A histidine, set on a helix among both nonpolar and charged side chains, marks the site studied here on an MmcQ/YjbR family DNA-binding protein from Bacillota. Nothing was measured: all structures and outcomes below are computed predictions.

Target sequence: MNKKELAAHCLTQTGAREDYPFGPDPLVMKVASKMFALISDEGGFDNIALKCEPETAYLLRQQYAAVKPGYHLNKQHWNTVVMDGTVPDEEIRAMIDHSYALVARKLTRAEKQSLGL

Starting minibinder, 64 residues: QTLDQIRIRQLRHFVGRAQEVLARRQAKAAAGLASEKEKRNNAKFERILRRLERLLVRLVRENQ

Predicted structure:
Amino acid sequence: MNKKELAAHCLTQTGAREDYPFGPDPLVMKVASKMFALISDEGGFDNIALKCEPETAYLLRQQYAAVKPGYHLNKQHWNTVVMDGTVPDEEIRAMIDHSYALVARKLTRAEKQSLGL
Amino acid sequence: QTLDQIRIRQLRHFVGRAQEVLARRQAKAAAGLASEKEKRNNAKFERILRRLERLLVRLVRENQ
């Protein structure tokens, strides 16, 4: 998947929106005020940082060299996935959905209701 | 689907993939092809996988 495809999948999530809080890179995907994905093309590959439960994050890093601890983020709860072609698209989509669900479940009751969650 | 249902579905997916990886690593070790370091790494991988499996069981039970 490339940056455009990553963003398109993130935007399929209810209440997902794009933001550029740091300029044109990274693209930040949010639900309400909370980040669930950071998409960048820095370093010659497209990459996405995603929130992940710590045990799942460890197991994914053991499976895929392209899955690394999150850069400038809490390494226990964030992975960076490099789009080098070695991680199946189905797996990347699963990681996006997982990150969204983790972040969205922490929204306030009012925020969830406002978004139809 | 609720957010809890999405979380459970994705955890089932990740657990299933990790079980397949562990089975392949354990088969390699059983064939005598794993170093002592690889065996220690397999043991850690298995401990963490079993913790995630228990979490998944709890989440499914709590959402019935």

The binder's first helix runs past that histidine, the target's His98, reaching from target Arg105 to Gln63. Its second helix covers target Glu55, Tyr58 and Leu59. Each design is made from and compared with the current lead, initially the starting sequence.

## Design 1

Binder Leu3 rests on target Tyr100, Ala104 and Arg105, while binder Phe14 nestles among target Thr56, Leu60, Glu91, Ala94, Met95 and His98. What happens with proline in place of Leu3 and leucine in place of Phe14?

Result: The design comes out behind in the prediction. Pro3 makes no lasting contact, and Leu14 shifts away from target Met95 and His98 toward Leu59 and Gln63. Losing the ring may leave its pocket underfilled, but either mutation could contribute.

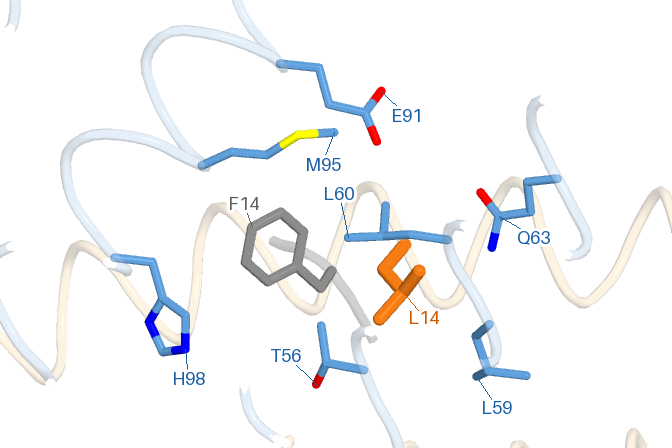
Leucine (orange) in place of binder Phe14 (gray), with target residues including Thr56, Leu60 and His98 in blue. In every panel, a dashed line is a polar contact in that particular model; the discussion ignores those that don't recur across predictions.

## Design 2

On the binder's second helix, Lys44 lies against target Tyr58. How does leucine in place of Lys44 fare?

Result: The prediction puts it behind the current lead. Leucine still touches Tyr58, so the contacts do not explain the loss.

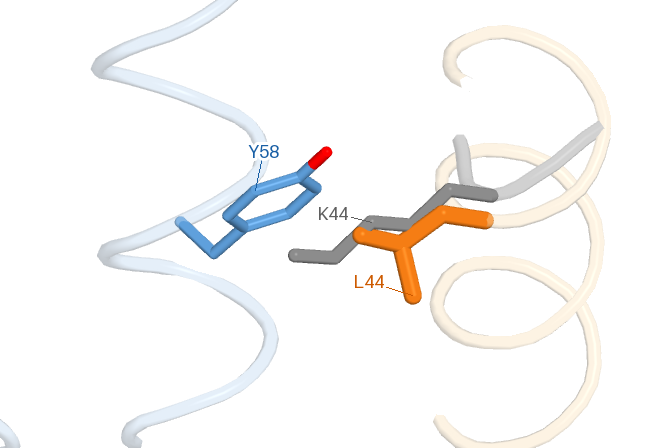
Leucine in place of binder Lys44, beside target Tyr58.

## Design 3

Ala18, on the binder's first helix, only grazes target Leu59 and Gln63. What does glutamine in place of Ala18 do?

Result: It comes out behind. Gln18 meets Leu59 and hydrogen-bonds to Gln63, but binder His13 loses target Glu91 and binder Ile6 loses target Ala101. The longer side chain may nudge the helix, gaining locally at a cost elsewhere.

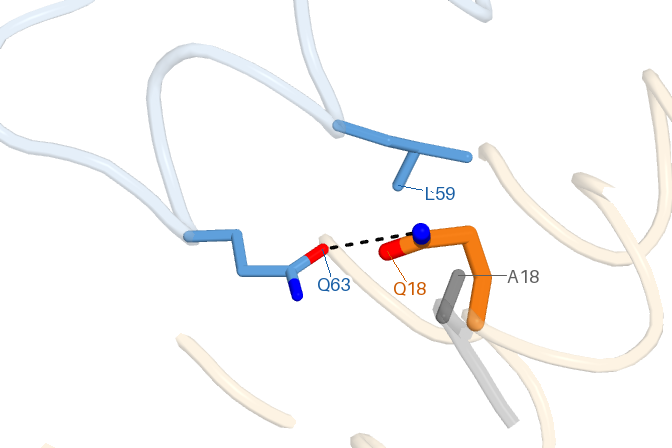
Glutamine in place of binder Ala18, with target Leu59 and Gln63.

## Design 4

What about phenylalanine in place of binder Lys44, the neighbor of target Tyr58?

Result: This design falls far behind, and the prediction cannot place the binder reliably. With no trustworthy contacts, the cause stays open, but putting one aromatic ring near another evidently does not guarantee useful stacking.

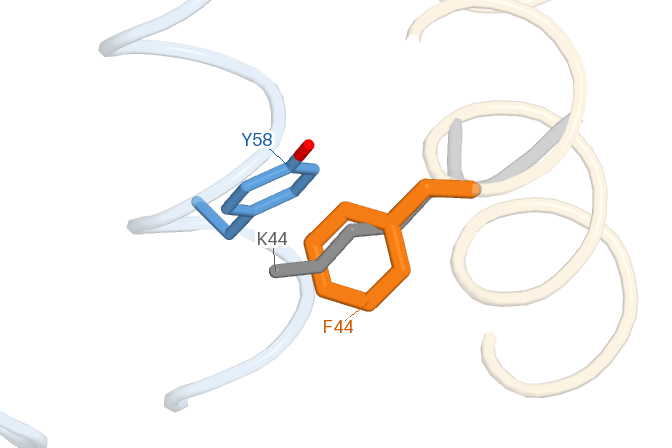
Phenylalanine in place of binder Lys44, laid onto the current lead's pose beside target Tyr58.

## Design 5

Leu52, on the binder's second helix, sits against target Glu55 and Thr56. What follows from asparagine in place of Leu52?

Result: The design lands behind the current lead. Asn52 hydrogen-bonds to Thr56 and touches target Leu59, but leaves Glu55. The new bond probably does not repay the loss of nonpolar packing and the cost of stripping water from an amide.

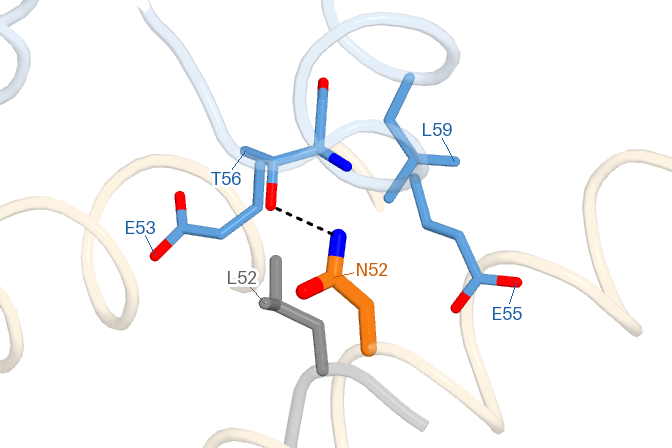
Asparagine in place of binder Leu52, with target Glu53, Glu55, Thr56 and Leu59.

## Design 6

Binder Phe14 occupies the pocket lined by target Leu60, Met95 and His98. How does glutamine in place of Phe14 compare?

Result: It comes out far behind in the prediction, with no dependable bound arrangement. A flexible, polar side chain is likely a poor substitute for a broad ring in this largely nonpolar pocket.

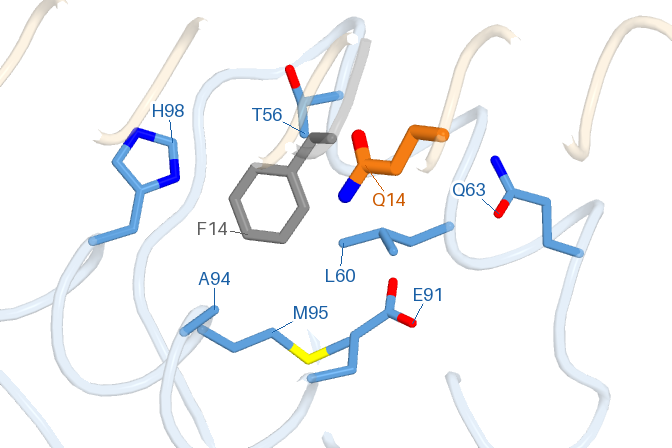
Glutamine in place of binder Phe14, with target residues including Leu60, Met95 and His98.

## Design 7

Binder Asp4 forms a salt bridge with target Arg105, as binder Arg51 does with target Glu55. What comes of tryptophan in place of Asp4 and tyrosine in place of Arg51?

Result: The pair ends up far behind. Trp4 finds no stable partner, and Tyr51 touches Glu55 without pairing with its charge. Losing the salt bridges is the likely cause, though their shares cannot be separated.

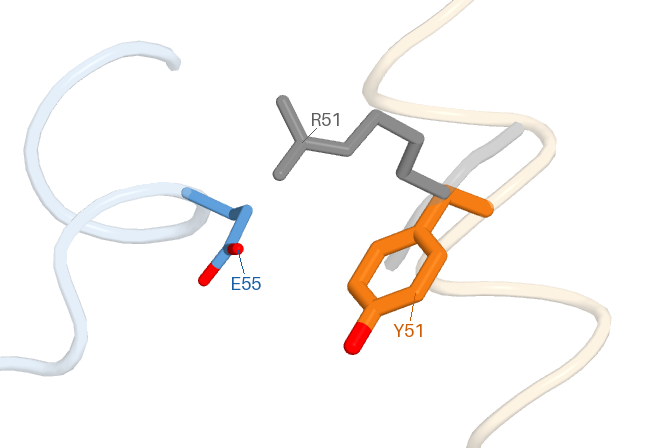
Tyrosine in place of binder Arg51, beside target Glu55.

## Design 8

Glutamate in place of binder Lys44 reverses the charge lying against target Tyr58. What is the effect?

Result: The design comes out about level, and the current lead stays. Glu44 keeps the Tyr58 contact. Since either charge serves while leucine and phenylalanine fall behind, this position seems to prefer a water-friendly side chain.

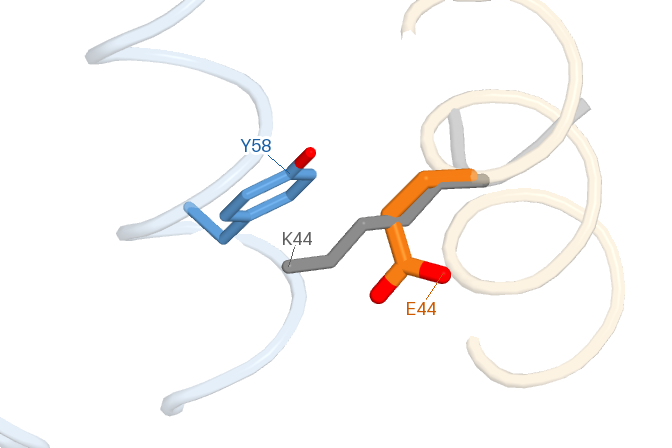
Glutamate in place of binder Lys44, beside target Tyr58.

## Design 9

Gln10, on the binder's first helix, contacts target Ala94, Asp97 and His98. How does tryptophan in place of Gln10 do?

Result: The prediction places it behind. Trp10 lies against target Thr56, Ala94 and His98, while binder Phe14 loses target Ala94, Met95 and His98. The bulky indole appears to crowd Phe14 out of part of its pocket.

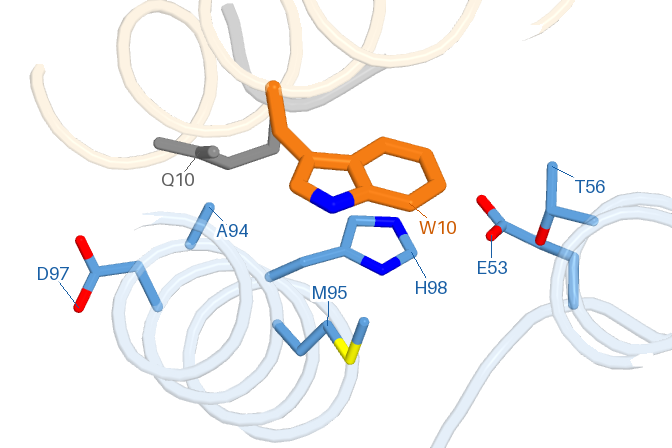
Tryptophan in place of binder Gln10, with target residues including Thr56, Ala94 and His98.

## Design 10

Binder Phe14 reaches target Met95 and His98, whereas Asn42, on the binder's second helix, has no regular target partner. What happens with leucine in place of Phe14 and aspartate in place of Asn42?

Result: Together they come out behind. Asp42 also stays clear of the target. Leu14 again gives up Met95 and His98, touching target Thr56, Leu59 and Leu60 and making a backbone hydrogen bond with Gln63. The repeated shift implicates leucine, although it is not tested alone.

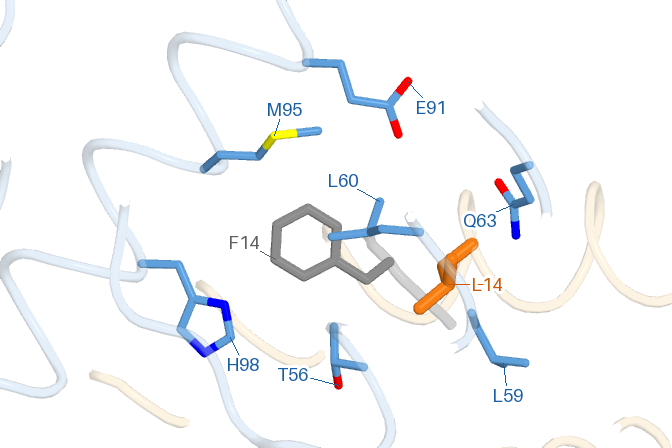
Leucine in place of binder Phe14, with target residues including Leu59, Gln63 and Met95.

## Design 11

Binder Ala18 skims target Leu59 and Gln63, and binder Val21, a turn along, leans on Gln63. What about serine in place of Ala18 with alanine in place of Val21?

Result: The prediction is essentially unchanged, and neither mutation is kept. Ser18 hydrogen-bonds to Gln63 and Ala21 still touches it, but binder Phe14 loses target Leu60. Small gains and losses may cancel.

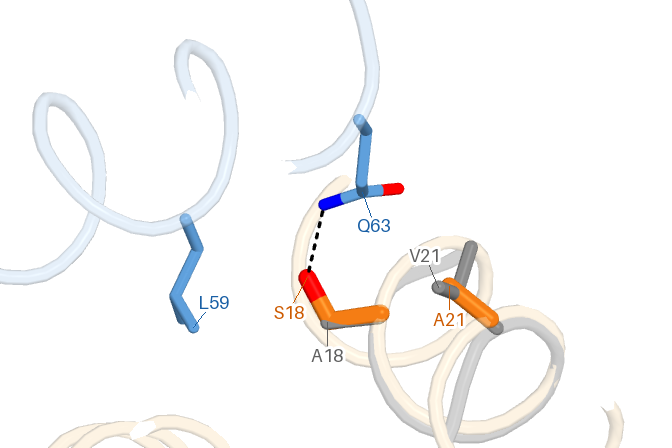
Serine in place of binder Ala18 and alanine in place of Val21, with target Leu59 and Gln63.

## Design 12

How does asparagine in place of binder Val21, which rests against target Gln63, fare?

Result: It comes out ahead in the prediction and becomes the current lead. Asn21 keeps the contact, and binder Phe45 now reaches Gln63 too. An amide may suit this polar neighbor better than valine does. The Phe45 contact also appears in design 11, so it is an incomplete explanation.

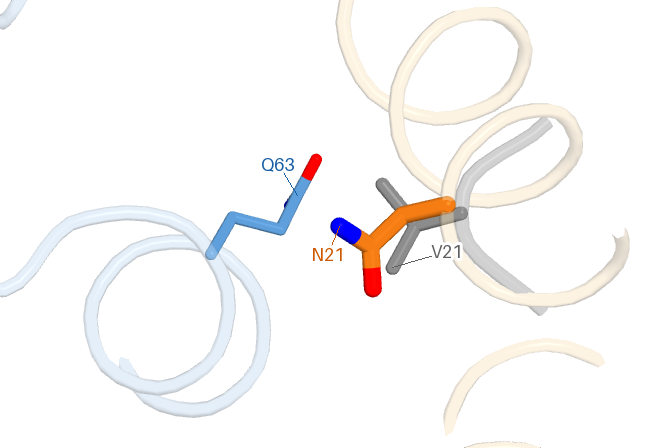
Asparagine in place of binder Val21, beside target Gln63.

## Design 13

Arg7, on the binder's first helix, forms a salt bridge with target Glu53 but also presses against the like-charged target Arg105. What does tyrosine in place of Arg7 bring?

Result: The design moves ahead, and Tyr7 joins Asn21 in the current lead. Tyrosine hydrogen-bonds to Glu53 and lies against target His98, Ala101, Leu102 and Arg105. It probably helps by removing repulsion and adding packing while still offering Glu53 a partner.

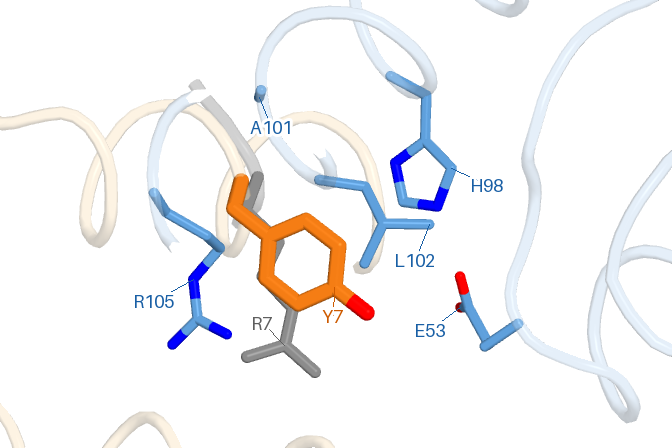
Tyrosine in place of binder Arg7, with target Glu53, His98, Ala101, Leu102 and Arg105.

## Design 14

Arg25, late in the binder's first helix, hydrogen-bonds to the backbone of target Gln62. What is the effect of proline in place of Arg25?

Result: The prediction leaves it far behind. That bond disappears, and binder Leu11 and Leu49 lose target His98 and Leu59, respectively. Proline lacks the backbone NH that a helix needs, so it may distort the binder as well as removing a contact.

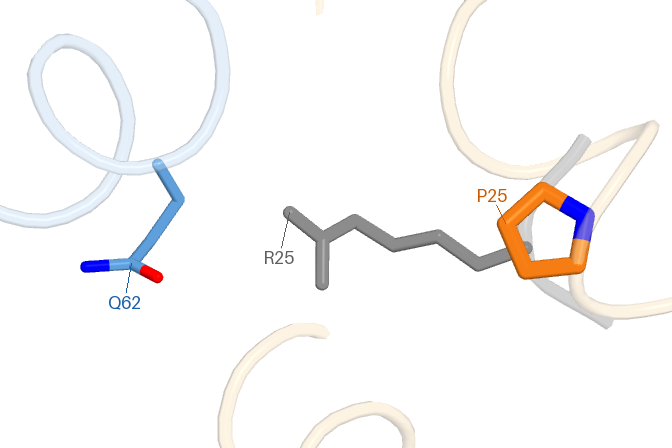
Proline in place of binder Arg25, with target Gln62.

## Design 15

Binder Leu3 now touches target Ala104, Arg105 and Leu117, and the binder's own Leu59, on its second helix, just brushes Arg105. What happens with proline in place of Leu3 and valine in place of Leu59?

Result: This design comes out ahead, and both mutations enter the current lead. Both positions keep their partners, while binder Ile6, Gln10 and Leu52 pick up target Asp97, Ala94 and Leu59, respectively. Proline is often tolerated in a helix's first turn, where its missing NH matters little. Neither mutation can be credited alone, and the contrast with design 1 may reflect keeping Phe14 or having Tyr7 nearby.

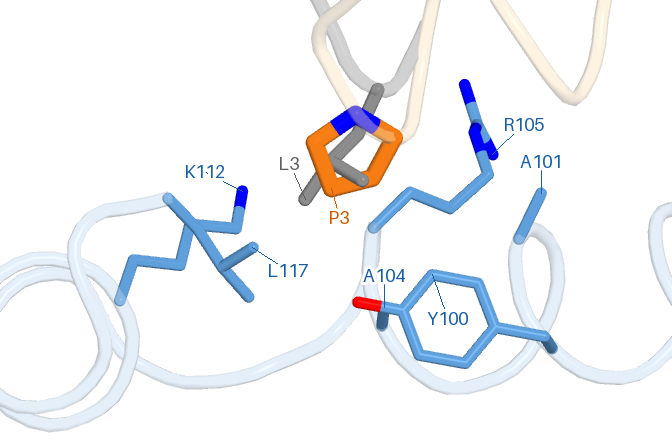
Proline in place of binder Leu3, with target residues including Ala104, Arg105 and Leu117.

## Design 16

Binder Phe14 contacts target Thr56, Leu60, Ala94, Met95 and His98, and binder Ala18 lies just within reach of target Leu59 and Gln63. How do methionine in place of Phe14 and glycine in place of Ala18 compare?

Result: They come out behind in the prediction. Met14 keeps the pocket contacts except Ala94, Gly18 has no steady partner, and binder Arg25 loses its bond to target Gln62. Methionine may fill the pocket less firmly, glycine may loosen the helix, or both.

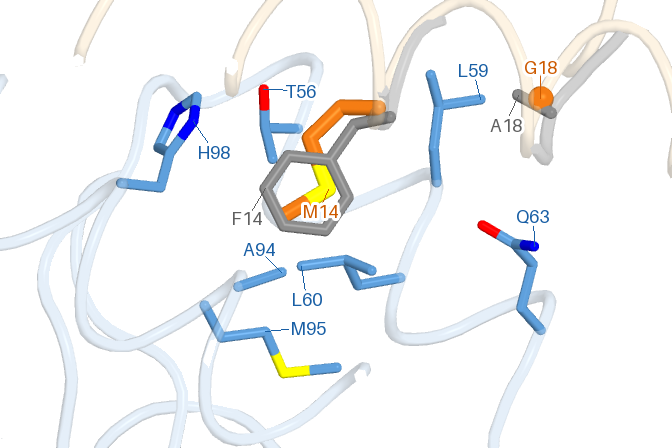
Methionine in place of binder Phe14 and glycine in place of Ala18, with target residues including Leu59, Leu60 and His98.

## What the predictions favor

Design 15 is the best overall and comes out far ahead of the start, with a confidently predicted interface. It carries Pro3, Tyr7, Asn21 and Val59.

Final sequence: QTPDQIYIRQLRHFVGRAQENLARRQAKAAAGLASEKEKRNNAKFERILRRLERLLVRVVRENQ

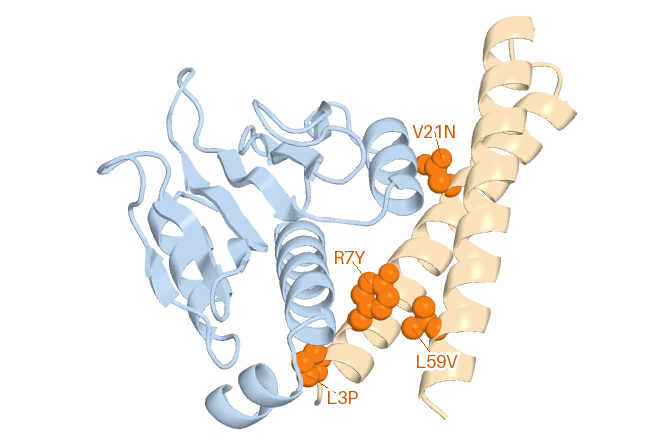
The final complex, with the target pale blue, the binder pale orange and the side chains that differ from the start as orange spheres.

The predictions favor aromatic residues around target His98: phenylalanine at binder position 14, filling the pocket by target Leu60 and Met95, and tyrosine at 7, bonding to target Glu53. On the binder's second helix, nonpolar Phe45, Ile48, Leu49 and Leu52 cover target Leu59.

Around this core they favor polar partners: binder Asp4 for target Arg105, binder Arg51 for target Glu55, binder Asn21 for target Gln63 and binder Arg25 for the backbone of target Gln62. Binder position 44 accepts lysine or glutamate, and alanine suffices at 18.

They disfavor losing the ring at 14, crowding it with tryptophan at 10, and placing glutamine at 18, asparagine at 52 or a nonpolar residue at 44. They also argue against positive charge beside target Arg105 and against trading the salt bridges for aromatic bulk. Proline can fit at the start of the binder's first helix, but is strongly disfavored at position 25.